Researcher: Charged and polar side chains are comfortable in water, so a binder that covers them has to repay the cost of displacing it. That is the problem at this largely helical site on a small secreted protein from Pezizomycotina fungi.

The target sequence is: MHFMKITAFLFLTSAAGVLAAPTNAIIRRGAARTFAELSISSGTAGNAEAEAKAVFPTPSDLASVSSDDLDTLKTERETAEDAETDGFNPAIDDATDDATKTALQNGKIKNKVLKLTGEVLALKIAQAQGDENADKIAEEQEKLDTNIQLDKEAAGQESQTVDFDGN

The starting antibody Fv is: VH: QVQLVESGAEVKKPGSSVKVSCKASGGSIKKYPFSWVRQAPGQGPEWMGGIIPLIDFTKYAPKFQGRVTITADDFAGTVYMELSSLRSEDTAMYYCAKGLSSKHRYALDVWGKGTTVTVSS VL: QSVLTQPPSVSAAPGQKVTISCSGSSSNIGKFGVSWYQQLPGTAPKLLIYDNNKRPSGIPDRFSGSKSGTSATLGITGLQTGDEADYYCGTRDSRFPNVYVFGGGTKLTVL

In silico complex, binder last:
């Protein structure tokens, strides 16, 4: 009842000749990215902090972020959270060999860095716009830093994503 | 300084489960990593698994994967270890231990006194 | 079962120095910090050394640690009869991320 269609995103992925410079906006209005577009979990562990910041770059003026852009950021963070509970956790539980389970766990840690980067950014935007929540920001930042450390410790290992469609 | 106290000694039948608690004194356990380590009579210590409660992160040694569950209750200040499908070779002293920090989580600087689990028919 | 190899026993007289070795591989000691534990009879292990050569608060400086390549060494000087114990090295292993392993142990006799 409240889910966006994904069809418009597939159109963007066929982007031959549409590689014009993106806007400086983090998130396009009305077109929240799918998990497949957001995910940093495929490839190699060890660089999740930088990869997550590329997905959720910090705007130059937090106070000027529109409510629609903030809502899109929150939606994308929720997509990453849902991918943990409905994608990564079941896939890790179902994996039968240690190498696959390790790669999925590495992917889950990278996904937590992604989710928490988006959440800390959303909290900082809200704070710049008058919402006082310094204690919450500090708590989420500590969780983020711990997951970044776990990702760095796994540097060079295989990391896997999951097929997740958060309609 | 944190002090750790495990629950009392237990005698169990093969095939059953045991759940050991580890009460931490003083404040929140959220920030500290914890490990469970066992030691069979006459043998060296054996790491079973660990938890970082702040981020709900657990890891288990491959030998125990599928039989062990480690959880934490920050409100109760308590870490738990449950071992299922018990066998006679699970007879051991079971320790909870705290790591120095998330970075040095396996440098186990505070140990409980341990609790004995005996599996016999 | 132990991927970290220690001599089963060492001995020395009071006041002397002893070293205890721990041999591993590039997947463990070669990549990660080594800890050392003392276990007195009937007690829990006690952390002596972490991150190769660091002492936690309360550990006297006659206990020292070092690492070279895939081997680690615990040094104990000024041996006391109270140092008679089992000693274990421990570290991570990259073949099993976030998993910890202990050495087989070394019994120190002070005679």

H: and L: mark the binder's heavy and light chains, each numbered sequentially, and residues without a prefix belong to the target.

Modeller: Every structure and outcome here is a computed prediction, plausible but untested by experiment. The starting design has no reliably placed binding pose.

Researcher: In your view, does H:Arg105Phe, in CDR-H3, push affinity up or down?

Modeller: Down, by prediction. An aromatic ring replaces a flexible, positively charged side chain. Neither version settles on the target, so no contact explains the drop, and the starting design stays.

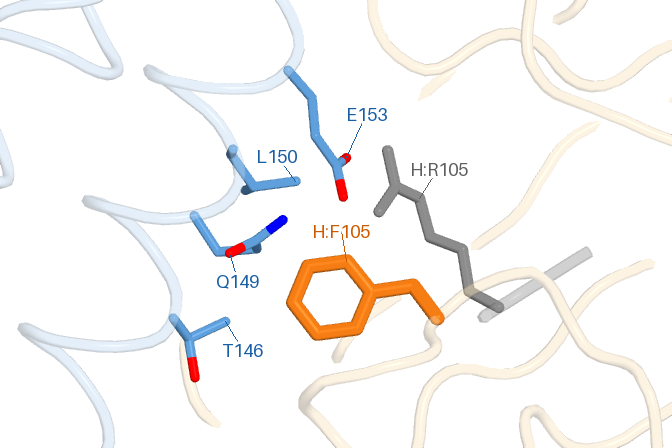
H:Arg105Phe near target Thr146, Gln149, Leu150 and Glu153, with the old side chain gray, the new one orange and the target's residues blue. Here and below, any dashes link polar atoms that lie close in one sampled model; the text counts only contacts that most of the models share.

Researcher: How does H:Phe57Ile, in CDR-H2, affect recognition of the target?

Modeller: Predicted recognition suffers. The position stays hydrophobic but trades a flat ring for a smaller, branched group. The pose is uncertain before and after, so the cause is unclear. H:Phe57 stays.

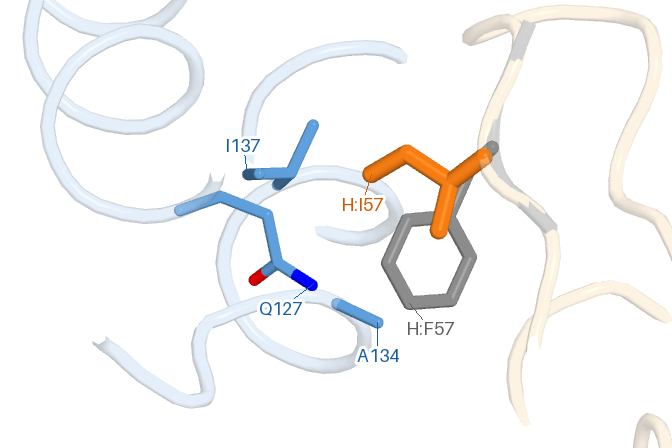
H:Phe57Ile with target Gln127, Ala134 and Ile137, the old binder laid onto the new pose.

Researcher: Does binding rise after H:Leu54Ile, in the same loop?

Modeller: No, it is predicted to fall. These residues are isomers, with isoleucine branching closer to the backbone. Shape may therefore matter here, though there is still no dependable pose to show how. The change is dropped.

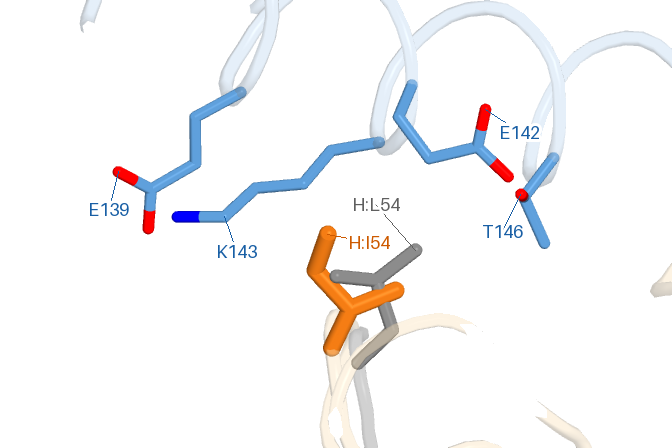
H:Leu54Ile beside target Glu139, Glu142, Lys143 and Thr146.

Researcher: Is binding worse or better with H:Ser102Leu and H:Lys103Leu together in CDR-H3?

Modeller: Far better, the model predicts, and a credible pose emerges. H:Leu102 rests against Thr146, while H:Leu103 grazes Gln149. Even polar residues have carbon surfaces, such as threonine's methyl group, and the leucines plausibly cover these. In this pose H:Arg105 also forms a salt bridge with Glu153. The credit belongs to the pair, and both changes carry forward.

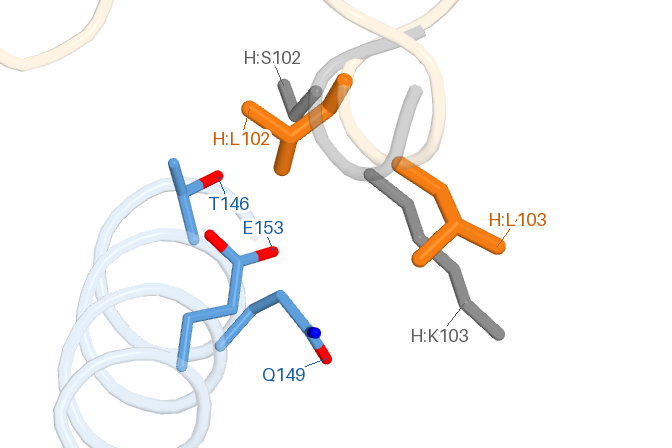
H:Ser102Leu and H:Lys103Leu with target Thr146, Gln149 and Glu153.

Researcher: Does a variant with H:Leu102Ser and H:Arg105Tyr bind worse than the best design so far?

Modeller: Yes, much worse in the prediction, and the pose becomes unreliable. Serine lacks the nonpolar bulk that leucine lays against Thr146, and neutral tyrosine cannot form a salt bridge with Glu153. Either loss could be responsible. Neither change is kept.

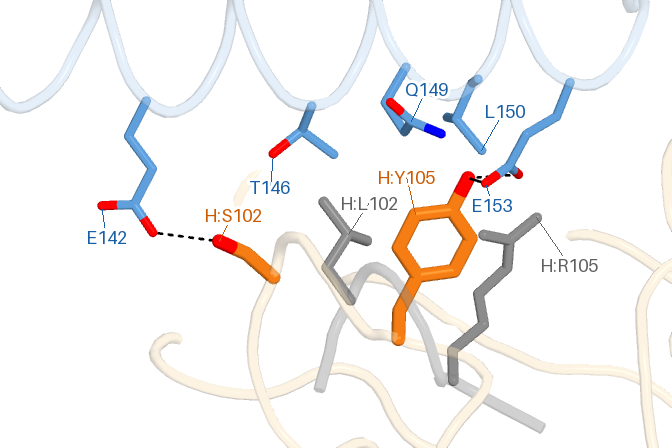
H:Arg105Tyr and H:Leu102Ser with target Glu142, Thr146, Gln149, Leu150 and Glu153.

Researcher: Would you class H:Ile29Leu, in CDR-H1, plus H:Arg105Val as affinity-enhancing, affinity-reducing or neutral?

Modeller: Strongly affinity-reducing, as computed, with no trustworthy pose left. H:Ile29 has no lasting contact with the target, whereas valine at H:105 gives up the charge and reach needed to pair with Glu153. That makes the arginine's loss the likelier cause, although the CDR-H1 change could disturb its own loop. Both are discarded.

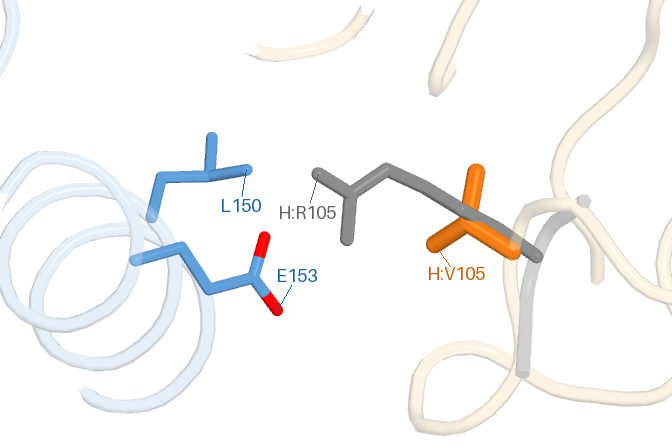
H:Arg105Val with target Leu150 and Glu153, the variant laid onto the earlier design's pose.

Researcher: Which way do H:Lys30Arg, in CDR-H1, and H:Leu54Phe move affinity?

Modeller: Sharply down, according to the model. Beforehand, H:Lys30 only brushes Glu139, and H:Leu54 lies against Glu142 and Lys143. Afterwards the binder cannot be placed with confidence. Arginine keeps the charge and phenylalanine the hydrophobicity, but both are bulkier, so poor fit is a possible reason. The trial cannot separate them, and neither stays.

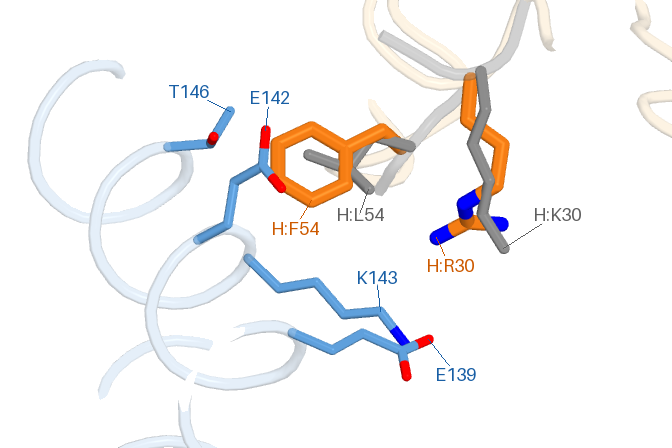
H:Leu54Phe and H:Lys30Arg with target Glu139, Glu142, Lys143 and Thr146, the variant laid onto the earlier design's pose.

Researcher: What does L:Asn98Tyr, in CDR-L3, do to recognition?

Modeller: Predicted recognition improves greatly. The asparagine only skims Glu153. Tyrosine reaches Ile109, Leu150 and Glu153, and hydrogen-bonds to the backbone of Leu150. It seems well suited to this spot because its ring can cover a hydrophobic patch while its hydroxyl can serve a polar partner. Elsewhere, H:Leu102 gains contact with Glu142. This becomes the best design so far.

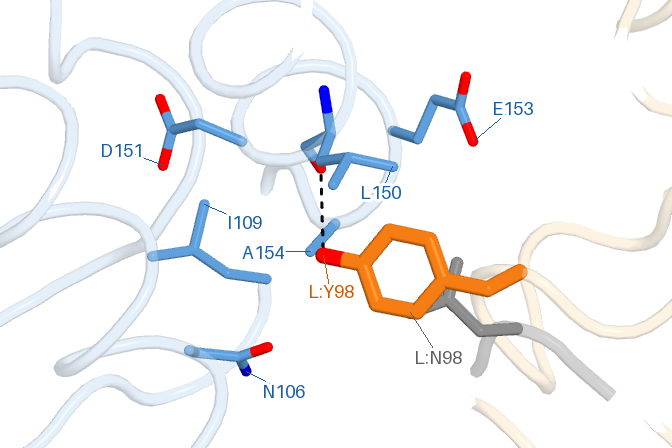
L:Asn98Tyr with target Asn106, Ile109, Leu150, Asp151, Glu153 and Ala154.

Researcher: Does binding increase with H:Leu54Asn and H:Phe57Tyr?

Modeller: No, the prediction falls steeply and the pose loses its definition. H:Leu54 had been lying against Glu142 and Lys143, and H:Phe57 against Leu150. Both changes add polar groups, which are costly to bury without hydrogen-bond partners. That may be the trouble at either position or both, and the earlier residues stay.

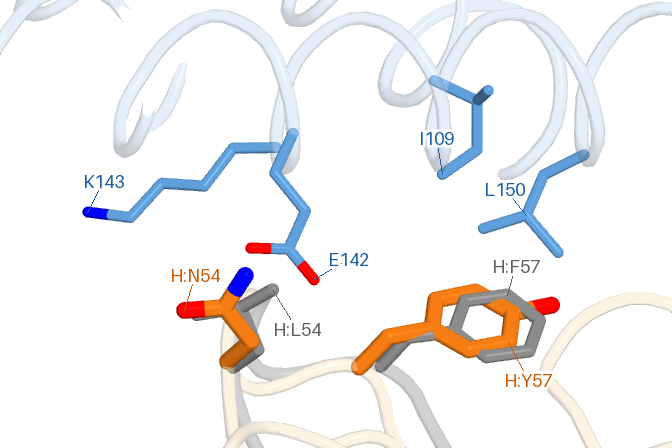
H:Phe57Tyr and H:Leu54Asn with target Ile109, Glu142, Lys143 and Leu150.

Researcher: Does binding get worse or better with H:Ile52Val and H:Leu54Tyr, both in CDR-H2?

Modeller: Worse, the model suggests. The shorter valine loses isoleucine's faint contact with Thr146. Tyrosine keeps leucine's partners, Glu142 and Lys143, and adds Glu139, while H:Leu103 settles against Gln149. However, H:Asp56 now sits near Glu84, another negative charge. That repulsion or the lost contact might outweigh the gains, so touching more of the target is no guarantee of improvement. The pair is dropped.

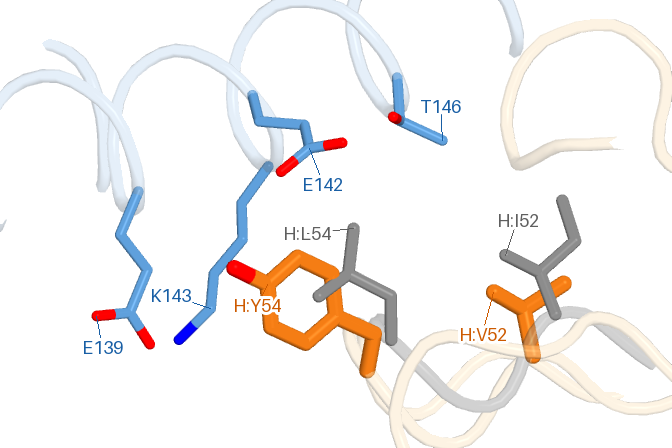
H:Leu54Tyr and H:Ile52Val with target Glu139, Glu142, Lys143 and Thr146.

Researcher: Is L:Arg92Lys, in CDR-L3, a worse binder than the best design so far?

Modeller: No, it is predicted to be better. Arginine and lysine both lie along Glu153 and form a salt bridge with it, and the only listed difference is that L:Pro97 loses contact with Ala154. The contacts do not explain the gain. L:Lys92 is carried forward.

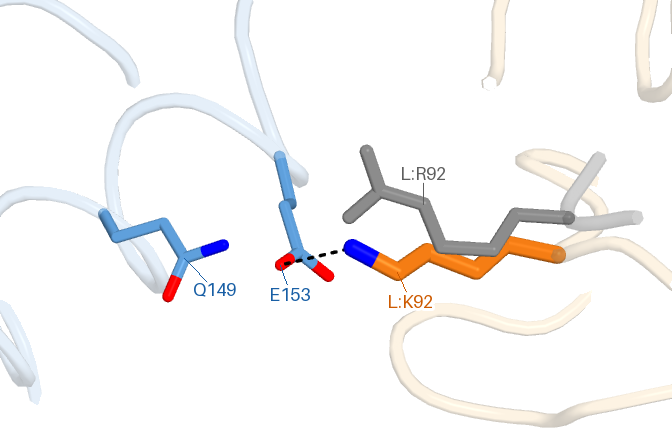
L:Arg92Lys with target Gln149 and Glu153.

Researcher: How would you categorise the effect of H:Leu54Asp on affinity?

Modeller: Affinity-reducing, by prediction. Leucine's packing against Glu142 and Lys143 gives way to a carboxylate near the negative Glu139, and H:Lys31 stops lying against Glu142. H:Asp56 gains a salt bridge with Lys108 but also approaches Glu84, and L:Pro97 regains Ala154. Lost packing and repulsion probably dominate. Together with the other variants here, this suggests a preference for leucine's particular nonpolar shape, and H:Leu54 stays.

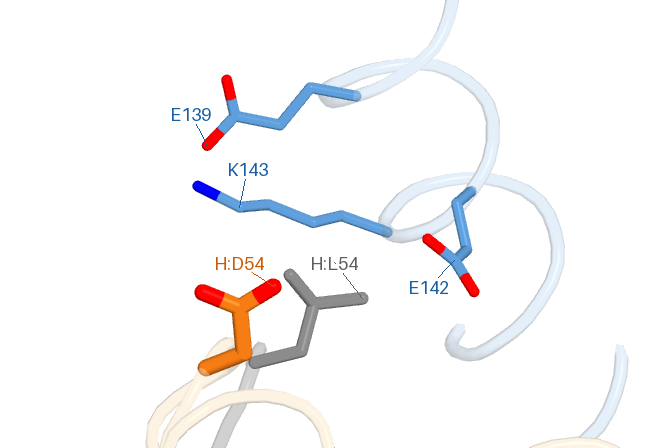
H:Leu54Asp with target Glu139, Glu142 and Lys143.

Researcher: Do you expect H:Ile55Phe, in CDR-H2, with H:Arg105Lys to raise or lower affinity?

Modeller: The predicted affinity is far lower, and the binder moves to a different pose. H:Ile55 had been nestling against Lys143 and Thr146, with a backbone hydrogen bond to Lys112. Phenylalanine instead meets Arg77, Glu119 and Leu123, with a backbone bond to Lys74. H:Lys105 pairs with Glu78, Glu81 and Asp82 in place of Glu153. The ring may not fit the original site, or lysine may not stand in for arginine there. Either way, new salt bridges do not make up for the move, and neither change is kept.

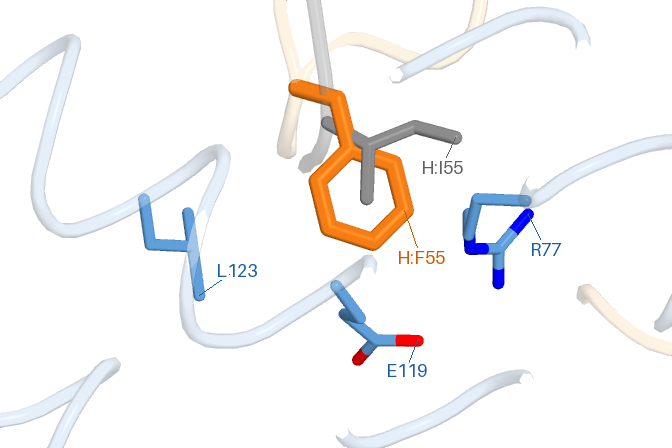
H:Ile55Phe with target Arg77, Glu119 and Leu123, the old binder laid onto the new pose.

Researcher: What happens to recognition with H:Leu102Pro, in CDR-H3?

Modeller: It looks essentially the same in the model. Leucine at this stage leans on Glu142, whereas proline sits against Thr146. One nonpolar contact seems to replace another, and the loop apparently tolerates proline's constrained backbone. With no clear gain, H:Leu102 stays.

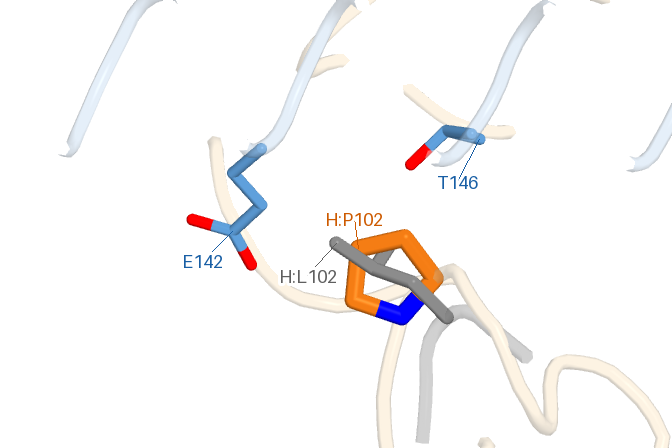
H:Leu102Pro with target Glu142 and Thr146.

Researcher: Which design is best overall?

Modeller: The one combining H:Ser102Leu, H:Lys103Leu, L:Asn98Tyr and L:Arg92Lys. It is predicted to bind far better than the start, with a confidently modelled interface.

Its sequence is: VH: QVQLVESGAEVKKPGSSVKVSCKASGGSIKKYPFSWVRQAPGQGPEWMGGIIPLIDFTKYAPKFQGRVTITADDFAGTVYMELSSLRSEDTAMYYCAKGLSLLHRYALDVWGKGTTVTVSS VL: QSVLTQPPSVSAAPGQKVTISCSGSSSNIGKFGVSWYQQLPGTAPKLLIYDNNKRPSGIPDRFSGSKSGTSATLGITGLQTGDEADYYCGTKDSRFPYVYVFGGGTKLTVL

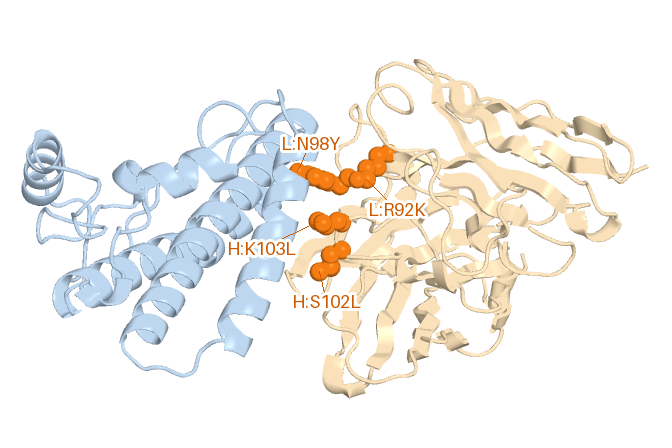
The whole final complex, with the target pale blue, the binder pale orange and the side chains that differ from the start as orange spheres.

Researcher: What does this target want from a binder?

Modeller: The predictions favor nonpolar side chains along the helical face, with positive charges beside its glutamates. H:Leu54 and H:Ile55 cover Glu142, Lys143 and Thr146, and the backbone of H:Ile55 bonds to Lys112. H:102 takes leucine or proline, while H:Leu103 lies against Gln149 and bonds to it through the backbone. Aromatics suit the patch around Leu150: H:Phe57 covers Ile109 and Leu150, and L:Tyr98 packs against Leu150 and Glu153 while hydrogen-bonding to the Leu150 backbone.

Glu153 pairs with H:Arg105 and with L:92, where lysine is preferred to arginine. H:Lys30 and H:Lys31 form salt bridges with Glu139 and Glu142, although H:Lys30 also sits near the positive Lys143. L:Pro97 against Thr102 and a backbone bond from L:Ser94 to Gln157 complete the interface.

The predictions argue against negative charge near Glu139 and against replacing H:Leu54 or H:Arg105, since every variant that does so fares worse, though many carry a second change. They also caution against assuming that similar residues are interchangeable: even leucine to isoleucine, or arginine to lysine, can shift the predicted binding.